# Mutating a minibinder against an ArsR/SmtB transcription factor

The surface this binder covers is built from helices, neighboring loops and a short stretch of strand, with nonpolar side chains lying among charged ones. It belongs to an ArsR/SmtB family transcription factor from Gammaproteobacteria, and the binder is a helical protein of 82 residues.

Target sequence: MSKQESLEQGLAQVAAAIADGSRARMLCALMDGRAWTATELSLVAEVSASTASSHLARLQRQGLTACVRQGKHRYYRIASHEVALVVEQLMGLVDMGTGVLRSKTPERLRFARSCYDHLAGELG

Starting binder: MLSLEEILSDPRLRRAAEEGGDEGEEAVASMQRAVRVAIAWLSERLLRRVVRHYGRELGFSEEEQEEYIEAFRRLIERERRR

Predicted starting complex, target first:
């Protein structure tokens, strides 16, 4: 397989992992820079615990999230700074599509973005 | 109107965390994280879902849960005006 074909397949696989409303909500929640349990992510994504487990496994296989153990729970976080930048850019594209707020990033998105750099997103 | 930090400082939450040991502290922390997301997303539906889930786990009455929901909902309304 050529290097270009491998890159094209990888792009498609990563995009497919993000192309689900529930997985997108999980990624957006994780943008606060903190580690989250599967239960927390299932609530935010509005899916069952077993569905959340399946989604998180898909995201982890594509290197979008990482799983860490803390105490007796497993936690998930954005896998890397590079992944956080990708998610931020995708969120920015969505924001540019909203006509009313086109000239300003909504305060919600700015708040979320600052978290992946510093953990500032815990305060409202 | 209370700020987010004032609502999250409610003695009932502190008591639930202390009385529940490590699991109580984790449940309160999880609730706080998910509430911040619901407010940031301006989602009253998610807010209710989160408060109901953790309120039941922490032993809050339906009335106490509704009090929290209403307080947090007012914060969502404030954010919508900005």
């Amino acid at each position: 397989m050529s290097k270009q074909e491998s890159l094209e397949q990888g792009l498609a696989q990563v995009a497919a992992a993000i192309a689900d409303g529930s997985r997108a909500r999980m990624l957006c929640a994780l943008m606060d820079g903190r580690a989250w349990t599967a239960t927390e992510l299932s609530l935010v994504a509005e899916v069952s615990a077993s569905t959340a487990s399946s989604h998180l496994a898909r995201l982890q296989r594509q290197g979008l999230t990482a799983c860490v153990r803390q105490g007796k729970h497993r936690y998930y976080r954005i896998a890397s700074h590079e992944v956080a930048l990708v998610v931020e850019q995708l969120m920015g594209l969505v924001d540019m599509g909203t006509g009313v707020l086109r000239s300003k990033t909504p305060e919600r998105l700015r708040f979320a973005r600052s978290c992946y750099d510093h953990l500032a997103g815990e305060l409202g | 109107m209370l700020s987010l930090e004032e609502i999250l400082s409610d003695p009932r939450l502190r008591r639930a965390a202390e009385e529940g040991g490590d699991e109580g502290e984790e449940a309160v922390a999880s609730m706080q994280r998910a509430v911040r997301v619901a407010i940031a997303w301006l989602s009253e539906r998610l807010l209710r879902r989160v408060v109901r889930h953790y309120g039941r786990e922490l032993g809050f009455s339906e009335e106490e849960q509704e009090e929290y929901i209403e307080a947090f909902r007012r914060l969502i309304e404030r954010e919508r005006r900005r």

Every structure here is a model, and every binding outcome is a prediction drawn from modeling rather than a measurement. Mutations are always in the binder, and each mutant is compared with its parent, the best design up to that point.

## L4V, R36Y, W41Y and Y54H

W41 rests against target R25, C28, A29 and V44, Y54 meets target L43, and L4 and R36 graze target G124. What happens when all four change?

Predicted affinity is lower, and the mutant cannot be placed reliably on the target. Smaller rings at 41 and 54 may cost packing, but no single mutation can be blamed.

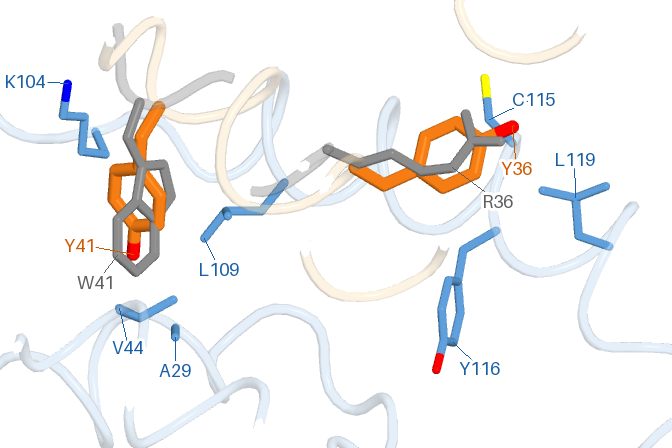
W41Y and R36Y with target A29, V44, Y116 and L119, showing old side chains in gray, new ones in orange and target residues in blue. These views use one predicted model apiece and draw its polar contacts as dashes; the description keeps to bonds found in a majority of the models.

## E23M, A34N, R36M and R49E

E23 forms a salt bridge with target K72, and R49 lies against target E46. A34 brushes target W36 and V44, as R36 does G124. How does this set fare?

The mutant has lower predicted affinity and no dependable binding geometry. Charge is a plausible cause, since methionine cannot form the salt bridge and E49 could repel target E46.

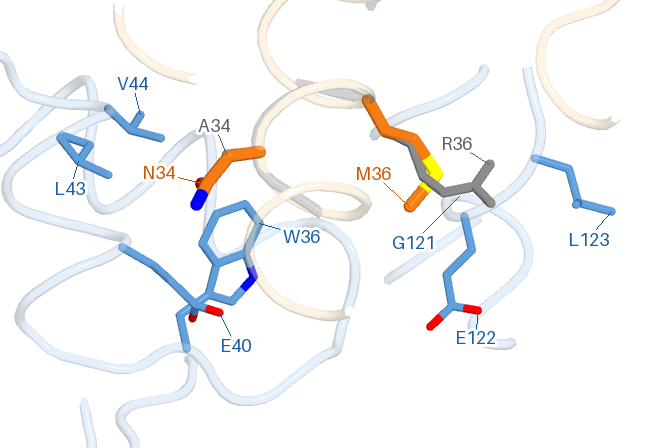
R36M and A34N, overlaid on the parent's pose, with target W36, E40, V44 and L123.

## R33W, L42D, L46V and R49Y

R33 lies on target W36 and pairs with E40, close to the target's positive R34. L46 touches target V44, R49 touches target E46, and L42 has no steady partner. What does replacing them do?

It lowers predicted affinity and leaves the binder's position uncertain. Tryptophan cannot keep the salt bridge to target E40, which may contribute.

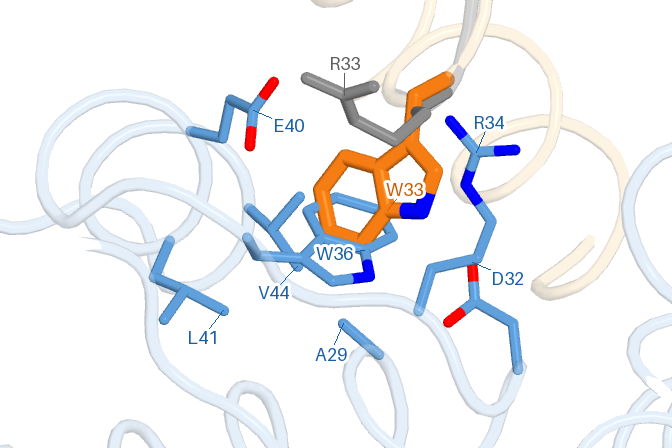
R33W, placed on the parent's pose, with target R34, W36 and E40.

## L46V

L46, in binder helix 4, sits against target V44. What follows from shortening it to valine, with nothing else changed?

Predicted affinity is much higher, and this mutant becomes the parent. V46 contacts both V44 and E46 of the target, while binder H53 gains target T39. The compact side chain probably lets helix 4 settle more snugly. The preceding mutant also carries L46V, so a losing combination can conceal a useful mutation.

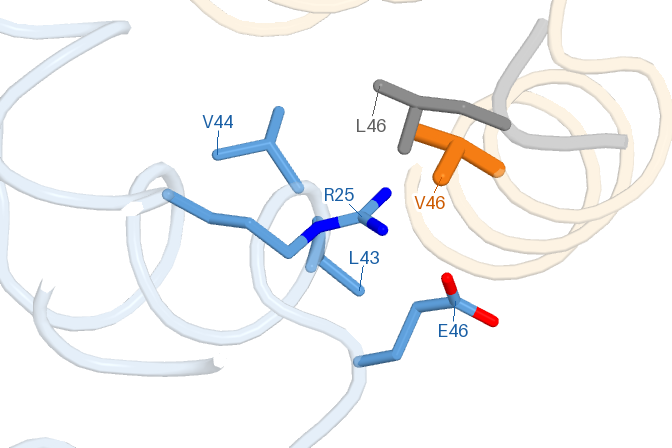
L46V with target R25, L43, V44 and E46.

## S30H and A34L

In helix 3, S30 hydrogen-bonds to target E40, and A34 lightly touches target W36 and V44. How do larger residues compare?

They give lower predicted affinity. H30 keeps the hydrogen bond, and L34 reaches target W36, E40 and L43. However, the binder shifts, separating its V37 from target V44 and its W41 from target C28. The combined bulk may buy local contact at the expense of packing farther along the helix.

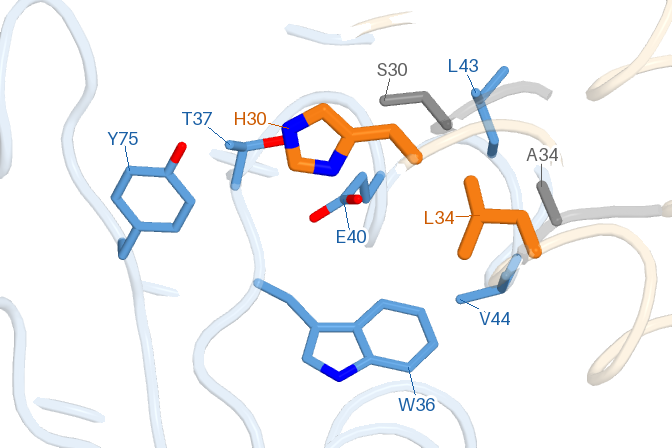
A34L and S30H with target W36, E40, L43 and Y75.

## A34Q, V37A, R45K and R49Y

V37 lies against target W36 and V44, which A34 only skims. R45 forms a salt bridge with target E46, while R49 touches that residue and hydrogen-bonds to the target backbone at L43 and V47. What comes of these mutations?

Predicted affinity is far lower, with no trustworthy pose. Alanine offers less nonpolar surface and tyrosine is unlikely to reproduce arginine's hydrogen bonds, so several losses may add up.

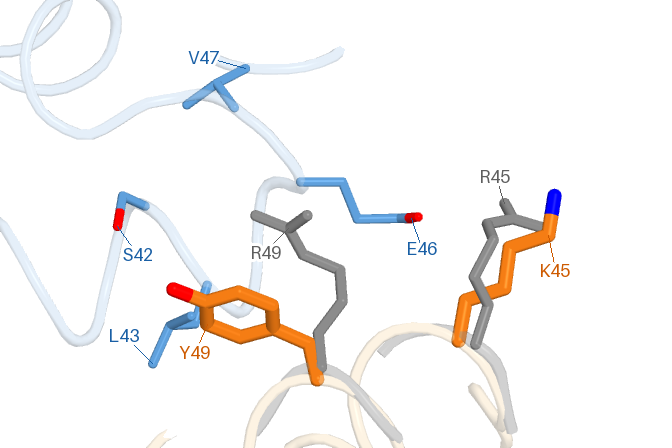
R49Y and R45K, superimposed on the parent's pose, with target L43, E46 and V47.

## R33Y, A34I, V46L and V50R

R33 engages target W36 and E40, and V46 contacts target V44 and E46. A34 just reaches target W36 and V44, and V50 just reaches target L43. Where does this mutant land?

Far below the parent in predicted affinity, and without a settled placement. It reverses the favorable L46V and removes the charge that pairs with target E40, either of which could matter.

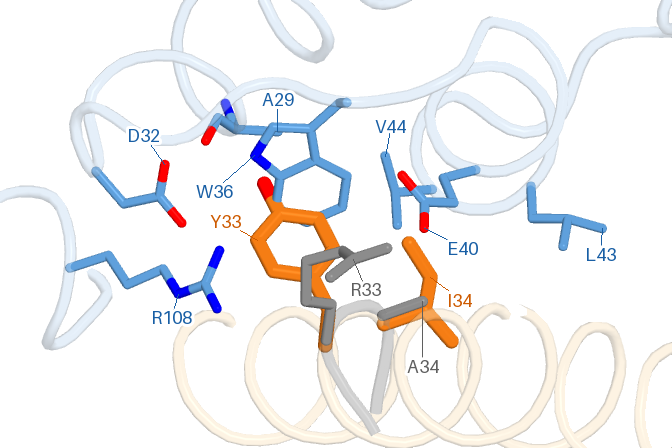
R33Y and A34I, overlaid on the parent's pose, with target W36, E40, L43 and V44.

## Y54I

The ring of Y54, in helix 4, leans on target L43. What is the effect of isoleucine here?

Predicted affinity drops. I54 makes only glancing contact with target L43, although binder R33 gains contact with target R34. Being nonpolar seems insufficient here, where tyrosine's reach and broad face probably count.

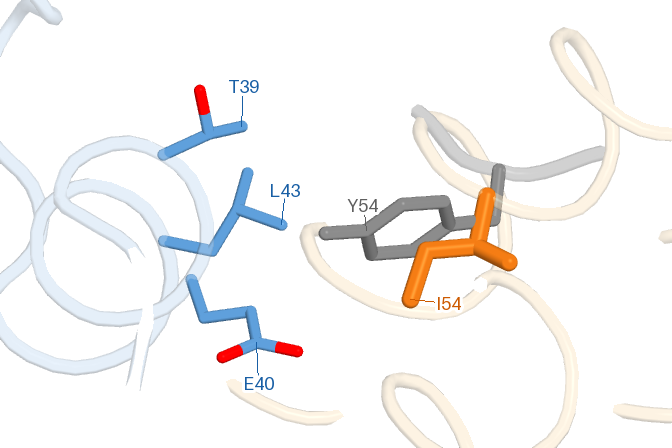
Y54I with target T39, E40 and L43.

## M31F, A40E, E62P and F72L

A40 grazes target R108, while M31, E62 and F72 have no lasting target contact. Does predicted affinity move?

It moves lower. Binder E40 still only grazes target R108, with no salt bridge, and the other positions remain out of contact. The contacts do not explain the result, though proline could disturb binder helix 5.

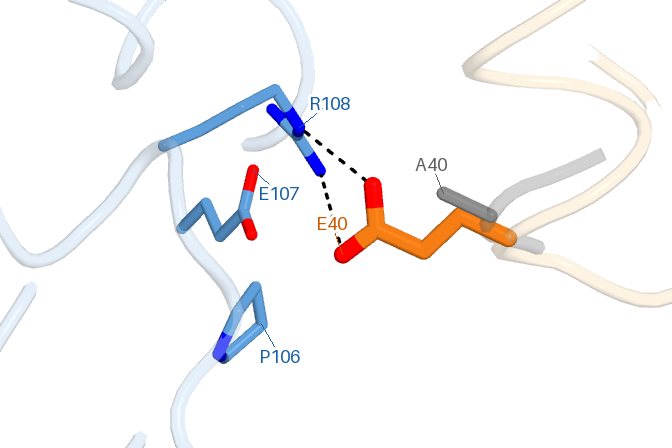
A40E with target P106, E107 and R108.

## A34W and R49T

A34 sits at the fringe of target W36 and V44. R49 lies along target E46 and bonds to the backbone of target L43 and V47. What if the first grows and the second shrinks?

Predicted affinity is much lower, and no reliable complex emerges. Tryptophan may crowd the interface, and threonine is probably too short to reach the target backbone.

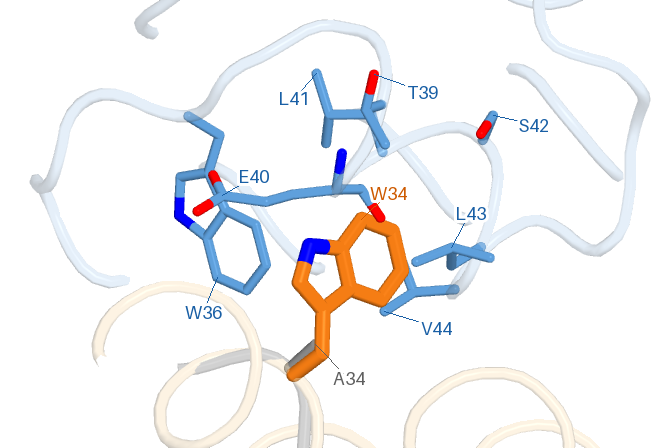
A34W, set on the parent's pose, with target W36, E40, L43 and V44.

## A40R

A40, late in helix 3, makes faint contact with target R108. How does arginine do in its place?

The result is lower predicted affinity. R40 packs against target R108 and F111, and binder E26 and R33 also gain packing, but binder H53 loses target T39. That loss, or the meeting of two positive side chains, may outweigh the gains.

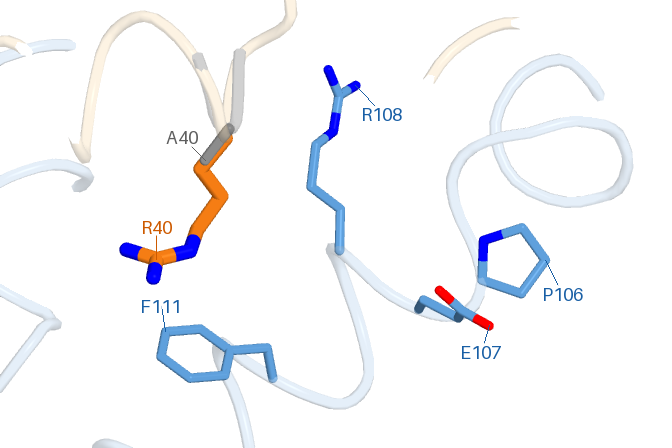
A40R with target P106, E107, R108 and F111.

## E26F and A34V

E26 hydrogen-bonds to target H73, and A34 brushes target W36 and V44. What do larger nonpolar residues do at these helix 3 positions?

Predicted affinity is higher, and both mutations are carried forward. F26 lies against target T37, H73 and Y75, and V34 meets target E40. Binder V37 loses target V44, and R49 loses its bond to the backbone of target L43. An aromatic ring plausibly suits the target's histidine and tyrosine, but the gain belongs to the pair of mutations.

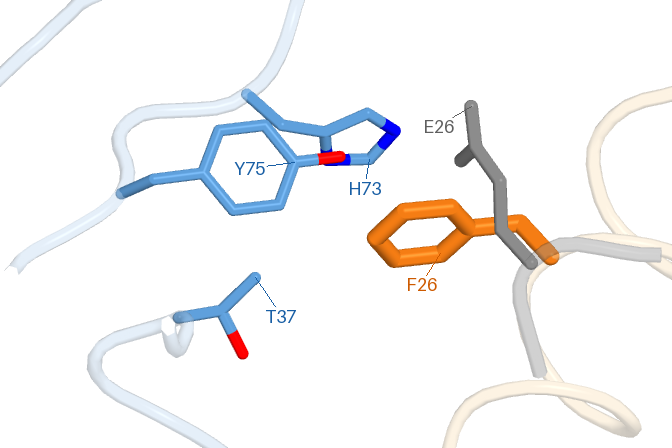
E26F with target T37, H73 and Y75.

## S30H and W41D

In this parent, S30 hydrogen-bonds to target E40 and W41 covers target A29 and V44. How do histidine and aspartate compare?

Predicted affinity falls sharply. H30 retains the bond and adds target Y75, whereas D41 merely grazes target R108. Taking a large ring off a nonpolar patch is a likely cause, though S30H may share the blame.

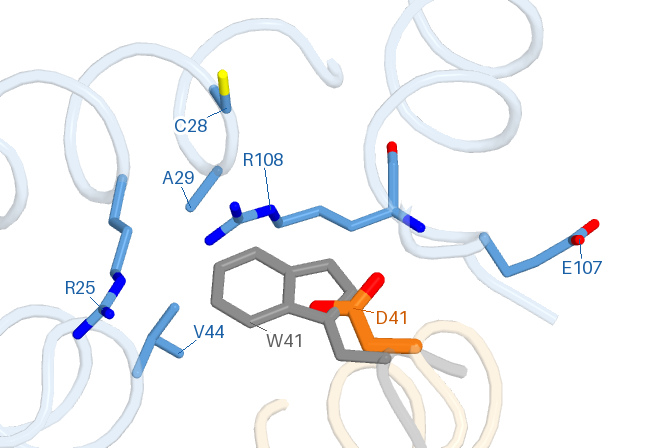
W41D with target R25, C28, A29, V44 and R108.

## D22E, S43N, L47I and A71R

None of these residues holds a steady contact with the target. What happens when they change together?

Predicted affinity is higher, making this the new parent. Only N43, in the loop between helices 3 and 4, reaches the target, lightly touching R25 and E46. The binder shifts, so that V37 regains target V44 and R45 approaches the like-charged target R25. Better seating may be responsible, but the contacts give no clear explanation.

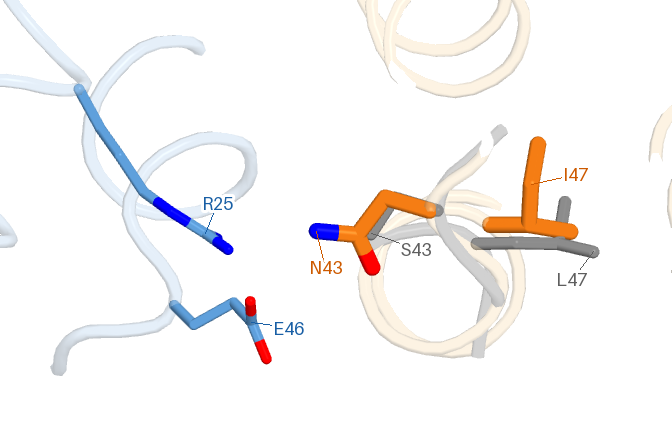
S43N and L47I with target R25 and E46.

## W41Y

W41, at the end of helix 3, spans target R25, C28, A29 and V44. What does a different aromatic residue do?

Tyrosine gives lower predicted affinity. The pose shifts, and Y41 keeps no consistent target contact. This patch appears to need tryptophan's larger ring system.

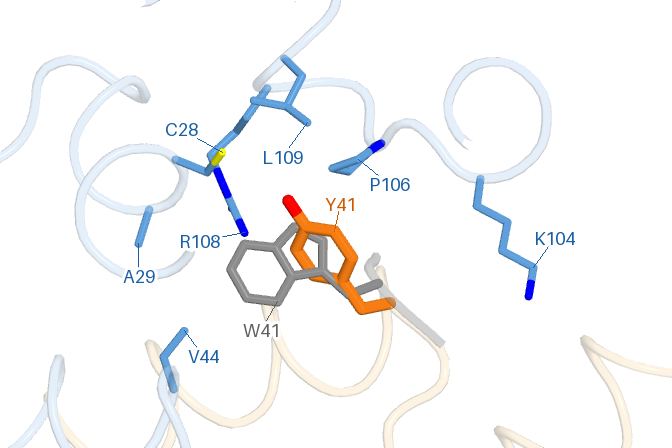
W41Y with target C28, A29, V44 and R108.

## F26R, R33D, V34K and R78I

F26 contacts target T37, H73 and Y75. R33 rests on target W36, bonds to the backbone of target A35 and pairs with target E40, which V34 also touches. R78 has no regular partner. How does the mutant fare?

Its predicted affinity is far lower, and its placement is unresolved. D33 could repel target E40, while charges at 26 and 34 may spoil nonpolar packing.

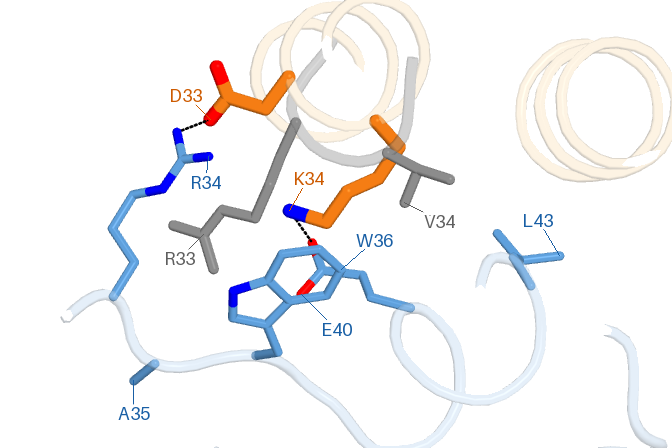
R33D and V34K, laid over the parent's pose, with target R34, A35, W36 and E40.

## V34L

V34 sits against target E40. What does leucine's extra carbon bring?

Predicted affinity is essentially unchanged, and the parent keeps valine. L34 adds target W36 and L43, but the binder moves, so R33 loses its bond to target A35 and V37 leaves target V44. Gains and losses seem to cancel.

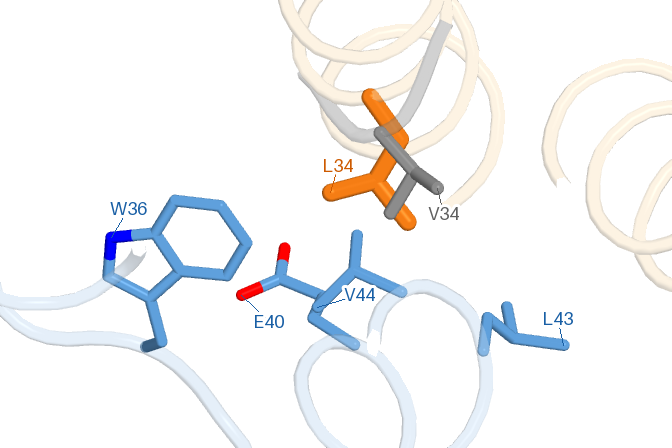
V34L with target W36, E40, L43 and V44.

## V34N

What if the same valine, resting on target E40, becomes a polar residue of similar size?

Predicted affinity is much lower. N34 still touches target E40 and hydrogen-bonds to its backbone, while the binder shifts and its A40 meets target F111. Since leucine is tolerated, polarity is the likelier problem: the new bond may not repay the cost of stripping water from the amide.

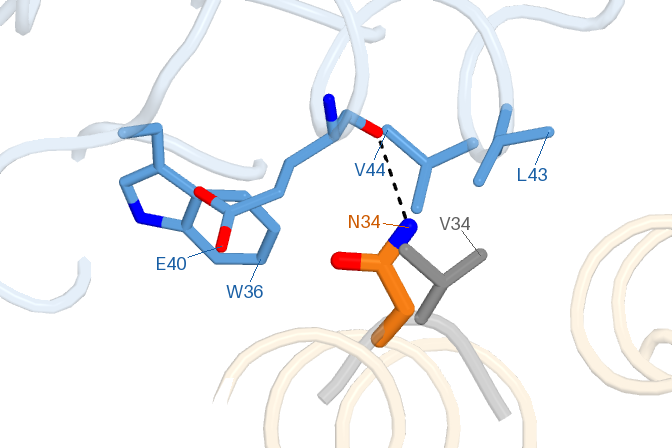
V34N with target W36, E40, L43 and V44.

## A40Q

A40 now lies against target L119. How does glutamine compare?

Predicted affinity stays about level, and the parent is retained. Q40 has no steady target contact, binder V37 loses target V44, and the salt bridge to target K72 passes from binder E23 to E22. Alanine's contact here appears dispensable.

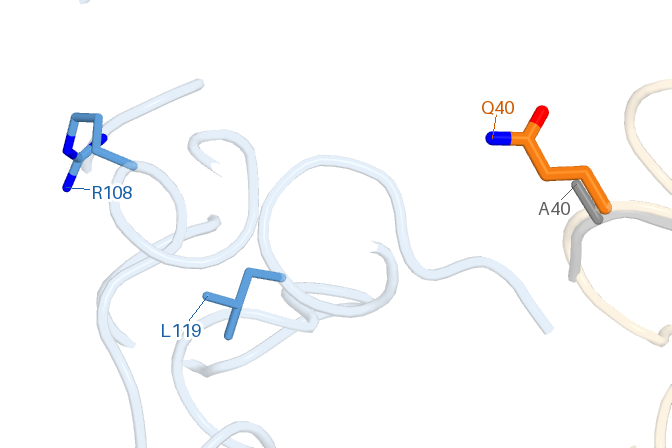
A40Q with target R108 and L119.

## The design with D22E, E26F, A34V, S43N, L46V, L47I and A71R

The best design combines these mutations. Its predicted affinity is much higher than that of the starting binder, and its interface is modeled with confidence.

Final binder: MLSLEEILSDPRLRRAAEEGGEEGEFAVASMQRVVRVAIAWLNERVIRRVVRHYGRELGFSEEEQEEYIERFRRLIERERRR

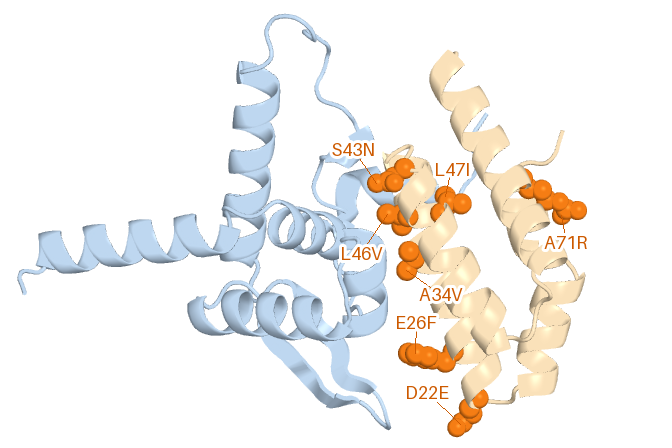
The final complex, with the target in pale blue, the binder in pale orange and side chains that differ from the start as orange spheres.

## What this target wants from a binder

Binder helices 3 and 4 carry the modeled interface. Single mutations give the clearest evidence: the predictions favor tryptophan at 41 over target R25, C28, A29 and V44, compact valine at 46 beside target V44 and E46, and tyrosine at 54 on target L43. Position 34 accepts valine or leucine next to target E40.

Other preferences rest on contacts and combined mutations, so they are less certain. They include an aromatic residue at 26 for target H73 and Y75, serine at 30 and arginine at 33 for target E40, arginines at 45 and 49 around target E46, and an acidic residue near target K72. Binder V37, V50 and H53 fill out the packing over target W36, V44, L43 and T39.

The predictions argue against shrinking the rings at 41 or 54, restoring leucine at 46, or placing asparagine at 34 or arginine at 40. They favor side chains that fit while preserving the packing along both helices, since added contacts alone do not ensure higher predicted affinity.